Q: Which surface of the target does this antibody cover? The target is a DUF1801 domain-containing protein from Methanobacteriales, and the binder is an antibody Fv.
Target sequence: MAERVKLDEYLGDYPRDIQILSRKLRDLILDIEPEFDEVIRWNNLTYGRGKMLMAIVIHKKHLNLEFANGRSLVESGFPLEGTGKNLRHLKILTEPDLESDLLRKIIKKIHRNRFK
Starting heavy and light chains: VH: QVQLVQSGAEVKKPGESLKISCKGSGYRFIQYNIGWVRQKPGKGLEWVGIIAPFNAETRYSPSFQGLVTFSADKSSSTAYLQWSSLQASDTAIYYCARRFGSSPDFGYDVWGQGTTVTVSS VL: QSVLTQPPSASGTPGQRVTISCSGGSSNIGDNDVNWYQQLPATAPKLLIYNNNKRPSGVSDRFSGSKSGTSASLAISGLQSVDEADYFCAAWDDSLEALLFGGGTKLTVL

Predicted complex (target, then binder):
Amino acid sequence: MAERVKLDEYLGDYPRDIQILSRKLRDLILDIEPEFDEVIRWNNLTYGRGKMLMAIVIHKKHLNLEFANGRSLVESGFPLEGTGKNLRHLKILTEPDLESDLLRKIIKKIHRNRFK
Amino acid sequence: QVQLVQSGAEVKKPGESLKISCKGSGYRFIQYNIGWVRQKPGKGLEWVGIIAPFNAETRYSPSFQGLVTFSADKSSSTAYLQWSSLQASDTAIYYCARRFGSSPDFGYDVWGQGTTVTVSS
Amino acid sequence: QSVLTQPPSASGTPGQRVTISCSGGSSNIGDNDVNWYQQLPATAPKLLIYNNNKRPSGVSDRFSGSKSGTSASLAISGLQSVDEADYFCAAWDDSLEALLFGGGTKLTVL
């Protein structure tokens, strides 16, 4: 069975808008990829199978959705931010950002790339 | 007010054990990672390692691996740095600091006042 | 490379612009962001710059950071006597899996 985090404990007393945004983004990820494990790594919600493929990173007023293969995704044409070796991210400020076709495409691409 | 308050100065002999503390207040303790930084007298800053208090995940600098142990107590909002056997070369000020981001690339935005550890025979 | 290289000292007069360099390698500054810390005498370090060029709330815009290749620079414009301190750069190193600090630069305001 896929692993899950007790979100009430993890999210605690974060601002209400951040909690709502986090739960919705997590639900979107797991709806697209129900076989992903949800595990805490370095205080982030991480998602993947066997290793981290993406993470929800909570900031004061927004979320970043981070991608472990982010450089590869940028090379494939996805408009992601970040300057590190492989990590790239997409900033999520408001609930409408969660309805992006871009976001859905990225999440599905990550899974397919991992399994060929 | 967000702050980290560290335990008081320690004077020890080589071979003795020691556990120093770092108590966070004014914020949700388990939501941030706590780093430890050493500064020897007259020298620069050295990263000792980091702990994520939510699940006690740790990473040690290679220079400190096996020499120190981190722990955290969520109920008291306190992180700990511990030696099983101090050496004279451990004489330094030890800072705890909060990392305000999830990535190693983020900085340490809140620092404790430091704990001076003196190890001499 | 196990430590980032900074000049041991720098100086300037009030009102001047001073830069402090930080040199590393491909596995640290080349691949990862640089942070800068100020340490006033007998105090804990204070974060001045993170993610190469961003300032935390409450840090004067007289402080700015930049990065090019495997080197980074902290600039202090409108130098003031209160800027007299030690300054440290920091960057994660992928090979060591550790945070590296520079050796520090003592800034004197003449």

A: Residues are numbered sequentially along each chain. The heavy chain covers most of the surface: helix residues E9 and Y10, the loop residues D13 and Y14, and the stretch from I40 to N44, with W42 at its centre. The light chain reaches the loop around T83 and K85. The patch mixes acidic groups, exposed backbone and a large aromatic ring. A model computes both the structures and the effects on binding by rating predicted interfaces; none of this is measured.

Q: Start with CDR-H1. Tell me whether H:R28→T leaves the binder binding the target better or worse than the starting design.

A: Worse, by prediction, so the starting design stands. H:R28 hydrogen-bonds to the backbone of the target's Y10 and forms a salt bridge with D13. With H:T28 the model no longer settles on a reliable placement, so there are no new contacts to read. A likely reason is that threonine is uncharged and cannot replace the salt bridge.

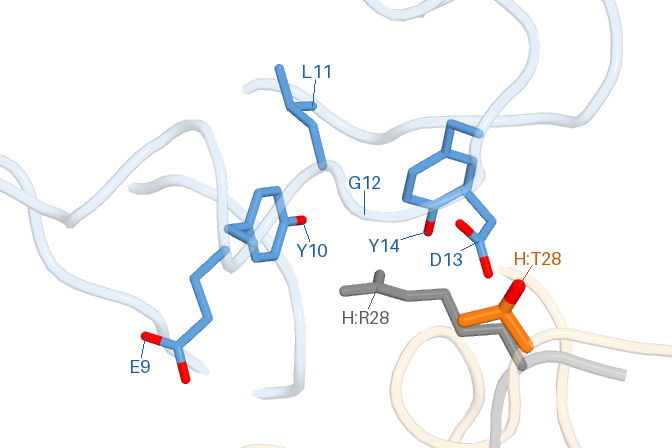
H:R28→T, with the old side chain in gray, the new one in orange and target residues E9, Y10, L11, G12, D13 and Y14 in blue. The close-ups each come from a single predicted structure, whose polar contacts are dashed; the description keeps to bonds found in a majority of the models.

Q: What does H:R28→F do to binding, again from the starting design?

A: It is predicted to weaken binding, and the starting design is kept. The same arginine contacts with Y10 and D13 are at stake, and again the complex is not placed with confidence. Phenylalanine is large but carries no charge, so it probably cannot answer the acidic D13 either.

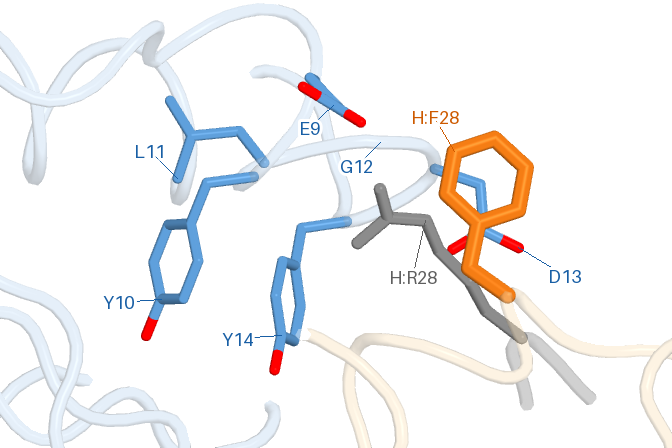
H:R28→F, shown with target residues E9, Y10, L11, G12, D13 and Y14.

Q: How would you describe the impact of H:N33→Y on binding? This is also in CDR-H1.

A: Negative, most likely, so the starting design remains the reference. The side chain of H:N33 hydrogen-bonds to the backbone of the target's W42. The variant gives no dependable pose, so the fate of that bond is unknown. Tyrosine is much bulkier than asparagine, and the space beside W42 may not admit it.

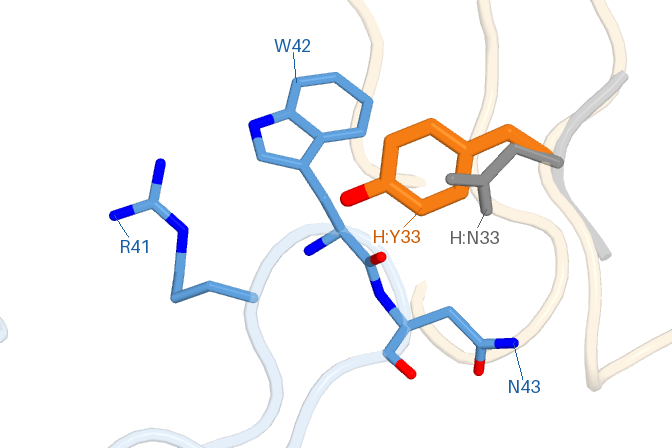
H:N33→Y, with the variant laid onto the earlier design's pose and target residues R41, W42 and N43 shown.

Q: Turn to CDR-H3. Does H:P104→L leave the binder binding the target better or worse than the starting design?

A: Better, according to the model, and H:L104 is carried forward. H:P104 has no steady contact with the target, whereas H:L104 rests against the target's L87. Two greasy side chains meeting there is a plausible source of the gain. H:R28 also comes to pack against D13.

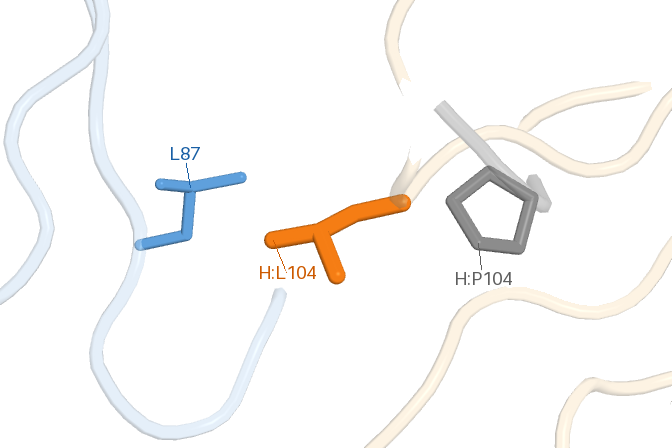
H:P104→L, shown with target residue L87.

Q: With H:L104 in place, what does H:A52→L do to binding? That residue is in CDR-H2.

A: It is predicted to weaken binding by a large margin, and the best design so far is unchanged. H:A52 makes only light contact with the target's W42 and N43. H:L52 leaves the model without a trustworthy pose. The likeliest reading is one of size: the larger leucine may crowd a spot that suits a small side chain.

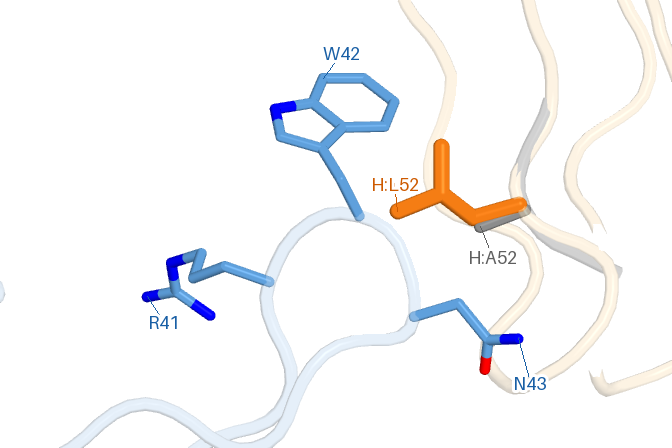
H:A52→L, with the variant laid onto the earlier design's pose and target residues R41, W42 and N43 shown.

Q: How would you describe the impact of H:I30→R, in CDR-H1, on binding?

A: Positive, most likely, and H:R30 joins the best design so far. The backbone of residue 30 hydrogen-bonds to the target's N43 both before and after. The arginine side chain adds a hydrogen bond to the backbone of E9 and a salt bridge with D13. Its positive charge presumably suits this acidic corner better than isoleucine does.

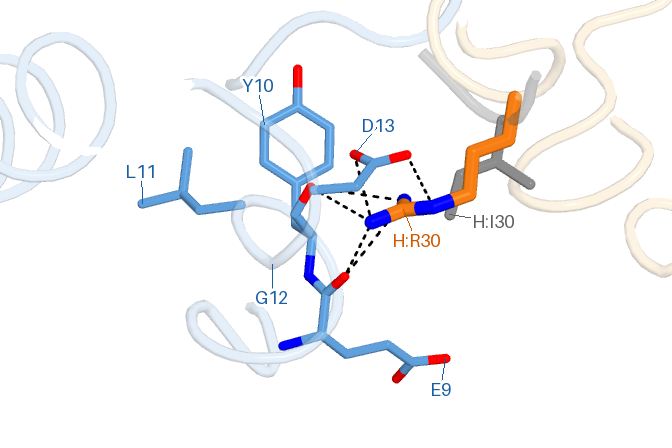
H:I30→R, shown with target residues E9, Y10, L11, G12 and D13.

Q: Next door, does H:Q31→L leave the binder binding the target better or worse than the best design so far?

A: Worse, in the prediction, so H:Q31 stays. Its side chain hydrogen-bonds to the backbone of D13. H:L31 loses that bond but still packs against Y14 and keeps its own backbone's bond to N43. Leucine's lack of polarity probably matters here. Elsewhere, H:S103 loses a hydrogen bond to E66, and H:L104 moves from L87 to W42.

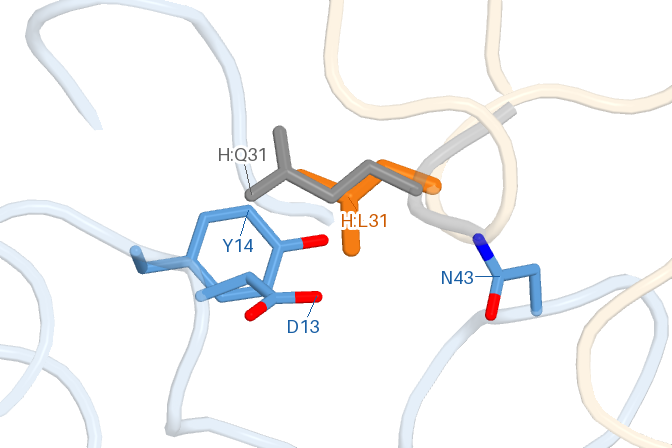
H:Q31→L, shown with target residues D13, Y14 and N43.

Q: At the same position, what does H:Q31→H do to binding?

A: It is expected to strengthen binding, and H:H31 enters the best design so far. The contact with Y14 and the backbone bond to N43 both persist. The histidine now hydrogen-bonds to D13's side chain rather than its backbone, and packs against D13 as well. A ring that is both aromatic and polar plausibly suits a place between an acid and a tyrosine.

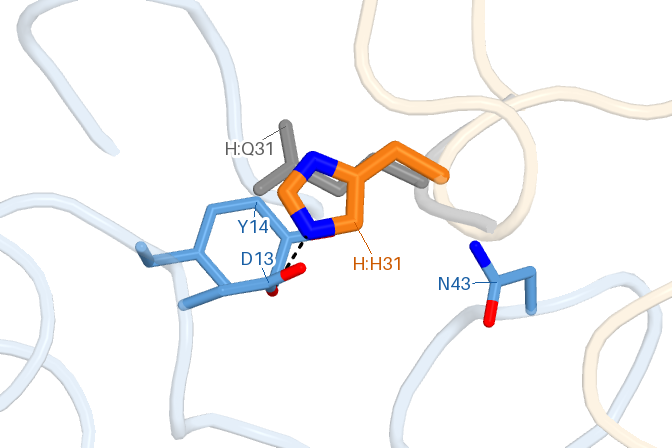
H:Q31→H, shown with target residues D13, Y14 and N43.

Q: How would you describe the impact of H:I34→L, at the end of CDR-H1, on binding?

A: Negligible, most likely, and H:I34 is retained. Neither side chain has a steady contact with the target, and the two are similar in size and greasiness, which fits a neutral result. Around them, L:D31 and L:D33 gain hydrogen bonds to K85 and T83, while H:R30 loses one to the backbone of Y10.

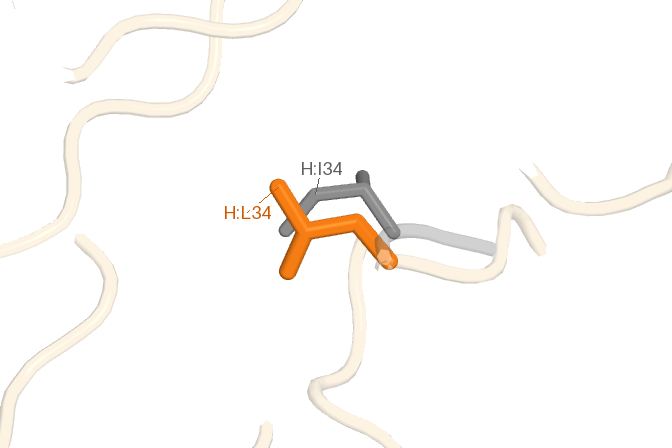
H:I34→L, with no target residue close enough to be drawn.

Q: Return to position 28, now alongside H:R30 and H:H31. Does H:R28→Y leave the binder binding the target better or worse than the best design so far?

A: Neither; predicted binding looks about equal, and H:R28 is kept. In this design H:R28 has only a slight contact with D13, and H:Y28 packs against that same residue. Because H:R30 and H:H31 already engage D13, the charge at 28 may matter less than it did at the start. H:R30 also trades a bond to the backbone of Y10 for one to the backbone of G12.

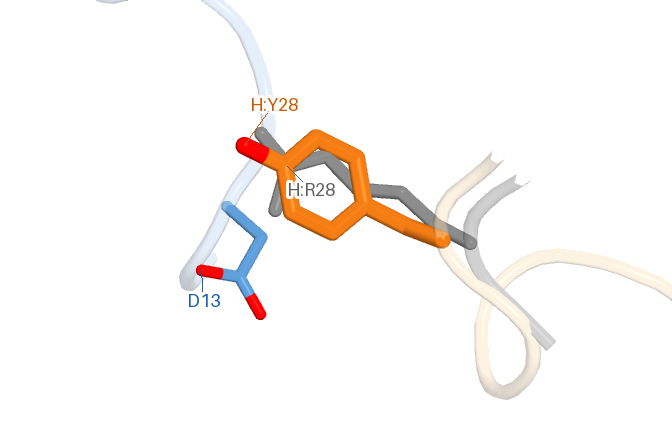
H:R28→Y, shown with target residue D13.

Q: What does H:E57→Q, in CDR-H2, do to binding?

A: Nothing notable; binding is predicted to hold steady, and H:E57 stays. The glutamate forms a salt bridge with the target's R41, packs against R41 and W42, and hydrogen-bonds to the backbone of W42. Glutamine gives up the contacts with R41 but keeps both with W42. That shared polar contact may be enough to hold this spot.

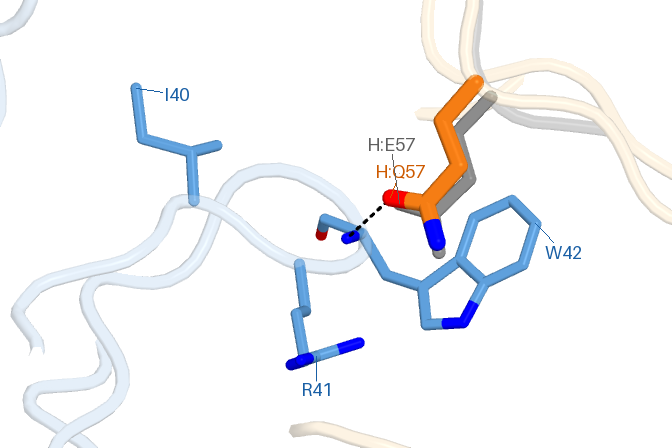
H:E57→Q, shown with target residues I40, R41 and W42.

Q: How would you describe the impact of H:R30→N on binding, measured against the design that carries H:R30?

A: Negligible, most likely, so the arginine remains. H:N30 loses the side-chain bonds to the backbones of E9 and Y10 and the salt bridge with D13, keeping only its backbone bond to N43. Contacts lost on that scale do not readily explain an even result. L:D31 and L:D33 do gain hydrogen bonds to K85 and T83, which may compensate.

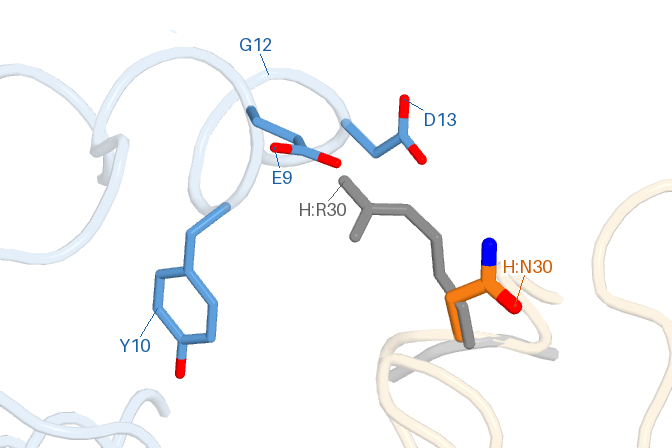
H:R30→N, shown with target residues E9, Y10, G12 and D13.

Q: Back in CDR-H3, does H:S102→N leave the binder binding the target better or worse than the best design so far?

A: Neither; the model rates the two about equal, and H:S102 is retained. The serine packs against V57 and hydrogen-bonds to E66. H:N102 has neither contact, but its backbone bonds to N44, and H:F106 comes to rest on H59. The exchange of contacts may roughly balance out.

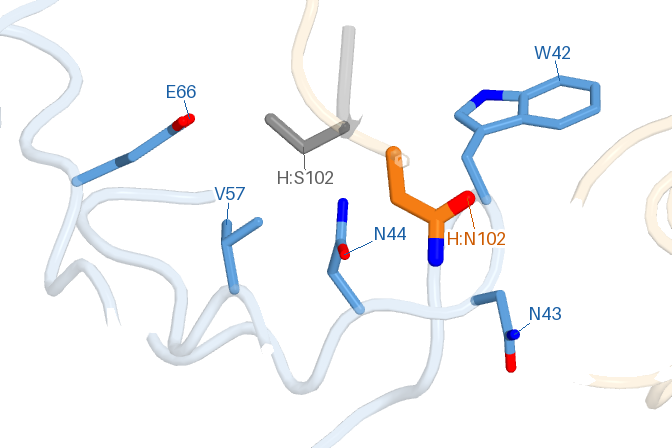
H:S102→N, shown with target residues W42, N43, N44, V57 and E66.

Q: And what does H:G101→K, one residue earlier, do to binding?

A: It is predicted to strengthen binding, and H:K101 is carried forward. H:G101 has no steady contact with the target. The lysine hydrogen-bonds to Y14 and to the backbone of I58, and packs against I58 and H59. Glycine has no side chain to offer, so a long, polar one probably accounts for the new reach. Nearby, H:S103 and H:L104 now pack against M52, though H:R30 loses its bond to the backbone of Y10.

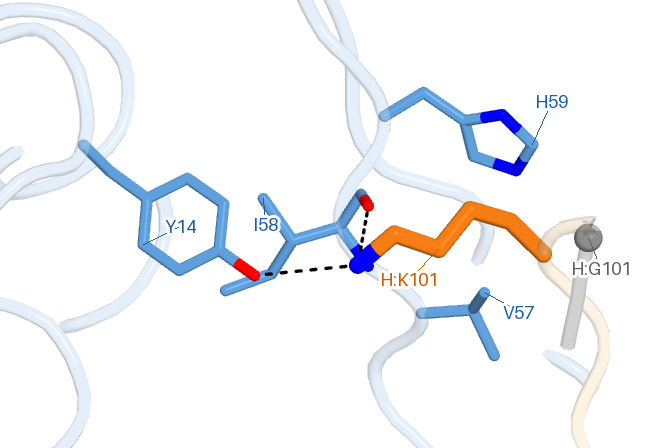
H:G101→K, shown with target residues Y14, V57, I58 and H59.

Q: Which design is best overall?

A: The one combining H:P104→L, H:I30→R, H:Q31→H and H:G101→K. It is predicted to bind far better than the starting design, with a confidently modelled interface. Whether it binds in reality is unknown.
Final heavy and light chains: VH: QVQLVQSGAEVKKPGESLKISCKGSGYRFRHYNIGWVRQKPGKGLEWVGIIAPFNAETRYSPSFQGLVTFSADKSSSTAYLQWSSLQASDTAIYYCARRFKSSLDFGYDVWGQGTTVTVSS VL: QSVLTQPPSASGTPGQRVTISCSGGSSNIGDNDVNWYQQLPATAPKLLIYNNNKRPSGVSDRFSGSKSGTSASLAISGLQSVDEADYFCAAWDDSLEALLFGGGTKLTVL

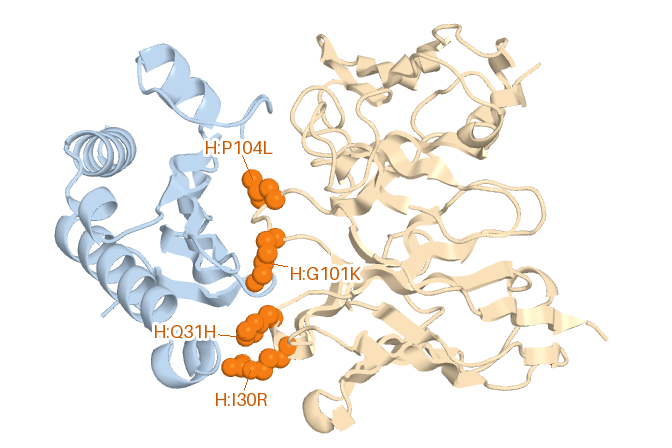
The whole final complex, with the target in pale blue, the binder in pale orange and the side chains that differ from the start as orange spheres.

Q: What, then, does this target want from a binder?

A: The predictions favor a CDR-H1 that answers D13 and the exposed backbone near it with polar or positively charged side chains. At 28, arginine matters in the starting design, where threonine and phenylalanine both fail to replace it; once H:R30 and H:H31 are present, tyrosine serves about as well. At 30, arginine improves on isoleucine, yet asparagine later matches it, so the charge may not be essential. At 31, histidine is favored over glutamine, and greasy leucine is best avoided.

Around W42, the advice is to keep side chains compact: asparagine at 33 rather than tyrosine, and alanine at 52 rather than leucine. Position 57 accepts glutamate or glutamine, both of which bond to W42's backbone.

In CDR-H3, a long, polar lysine at 101 reaches Y14, I58 and H59, and a greasy leucine at 104 suits L87 and M52 better than proline does. Position 102 tolerates serine or asparagine, and position 34 isoleucine or leucine. The light chain's contacts near T83 shift between models, and no substitution tests them, so their importance stays open.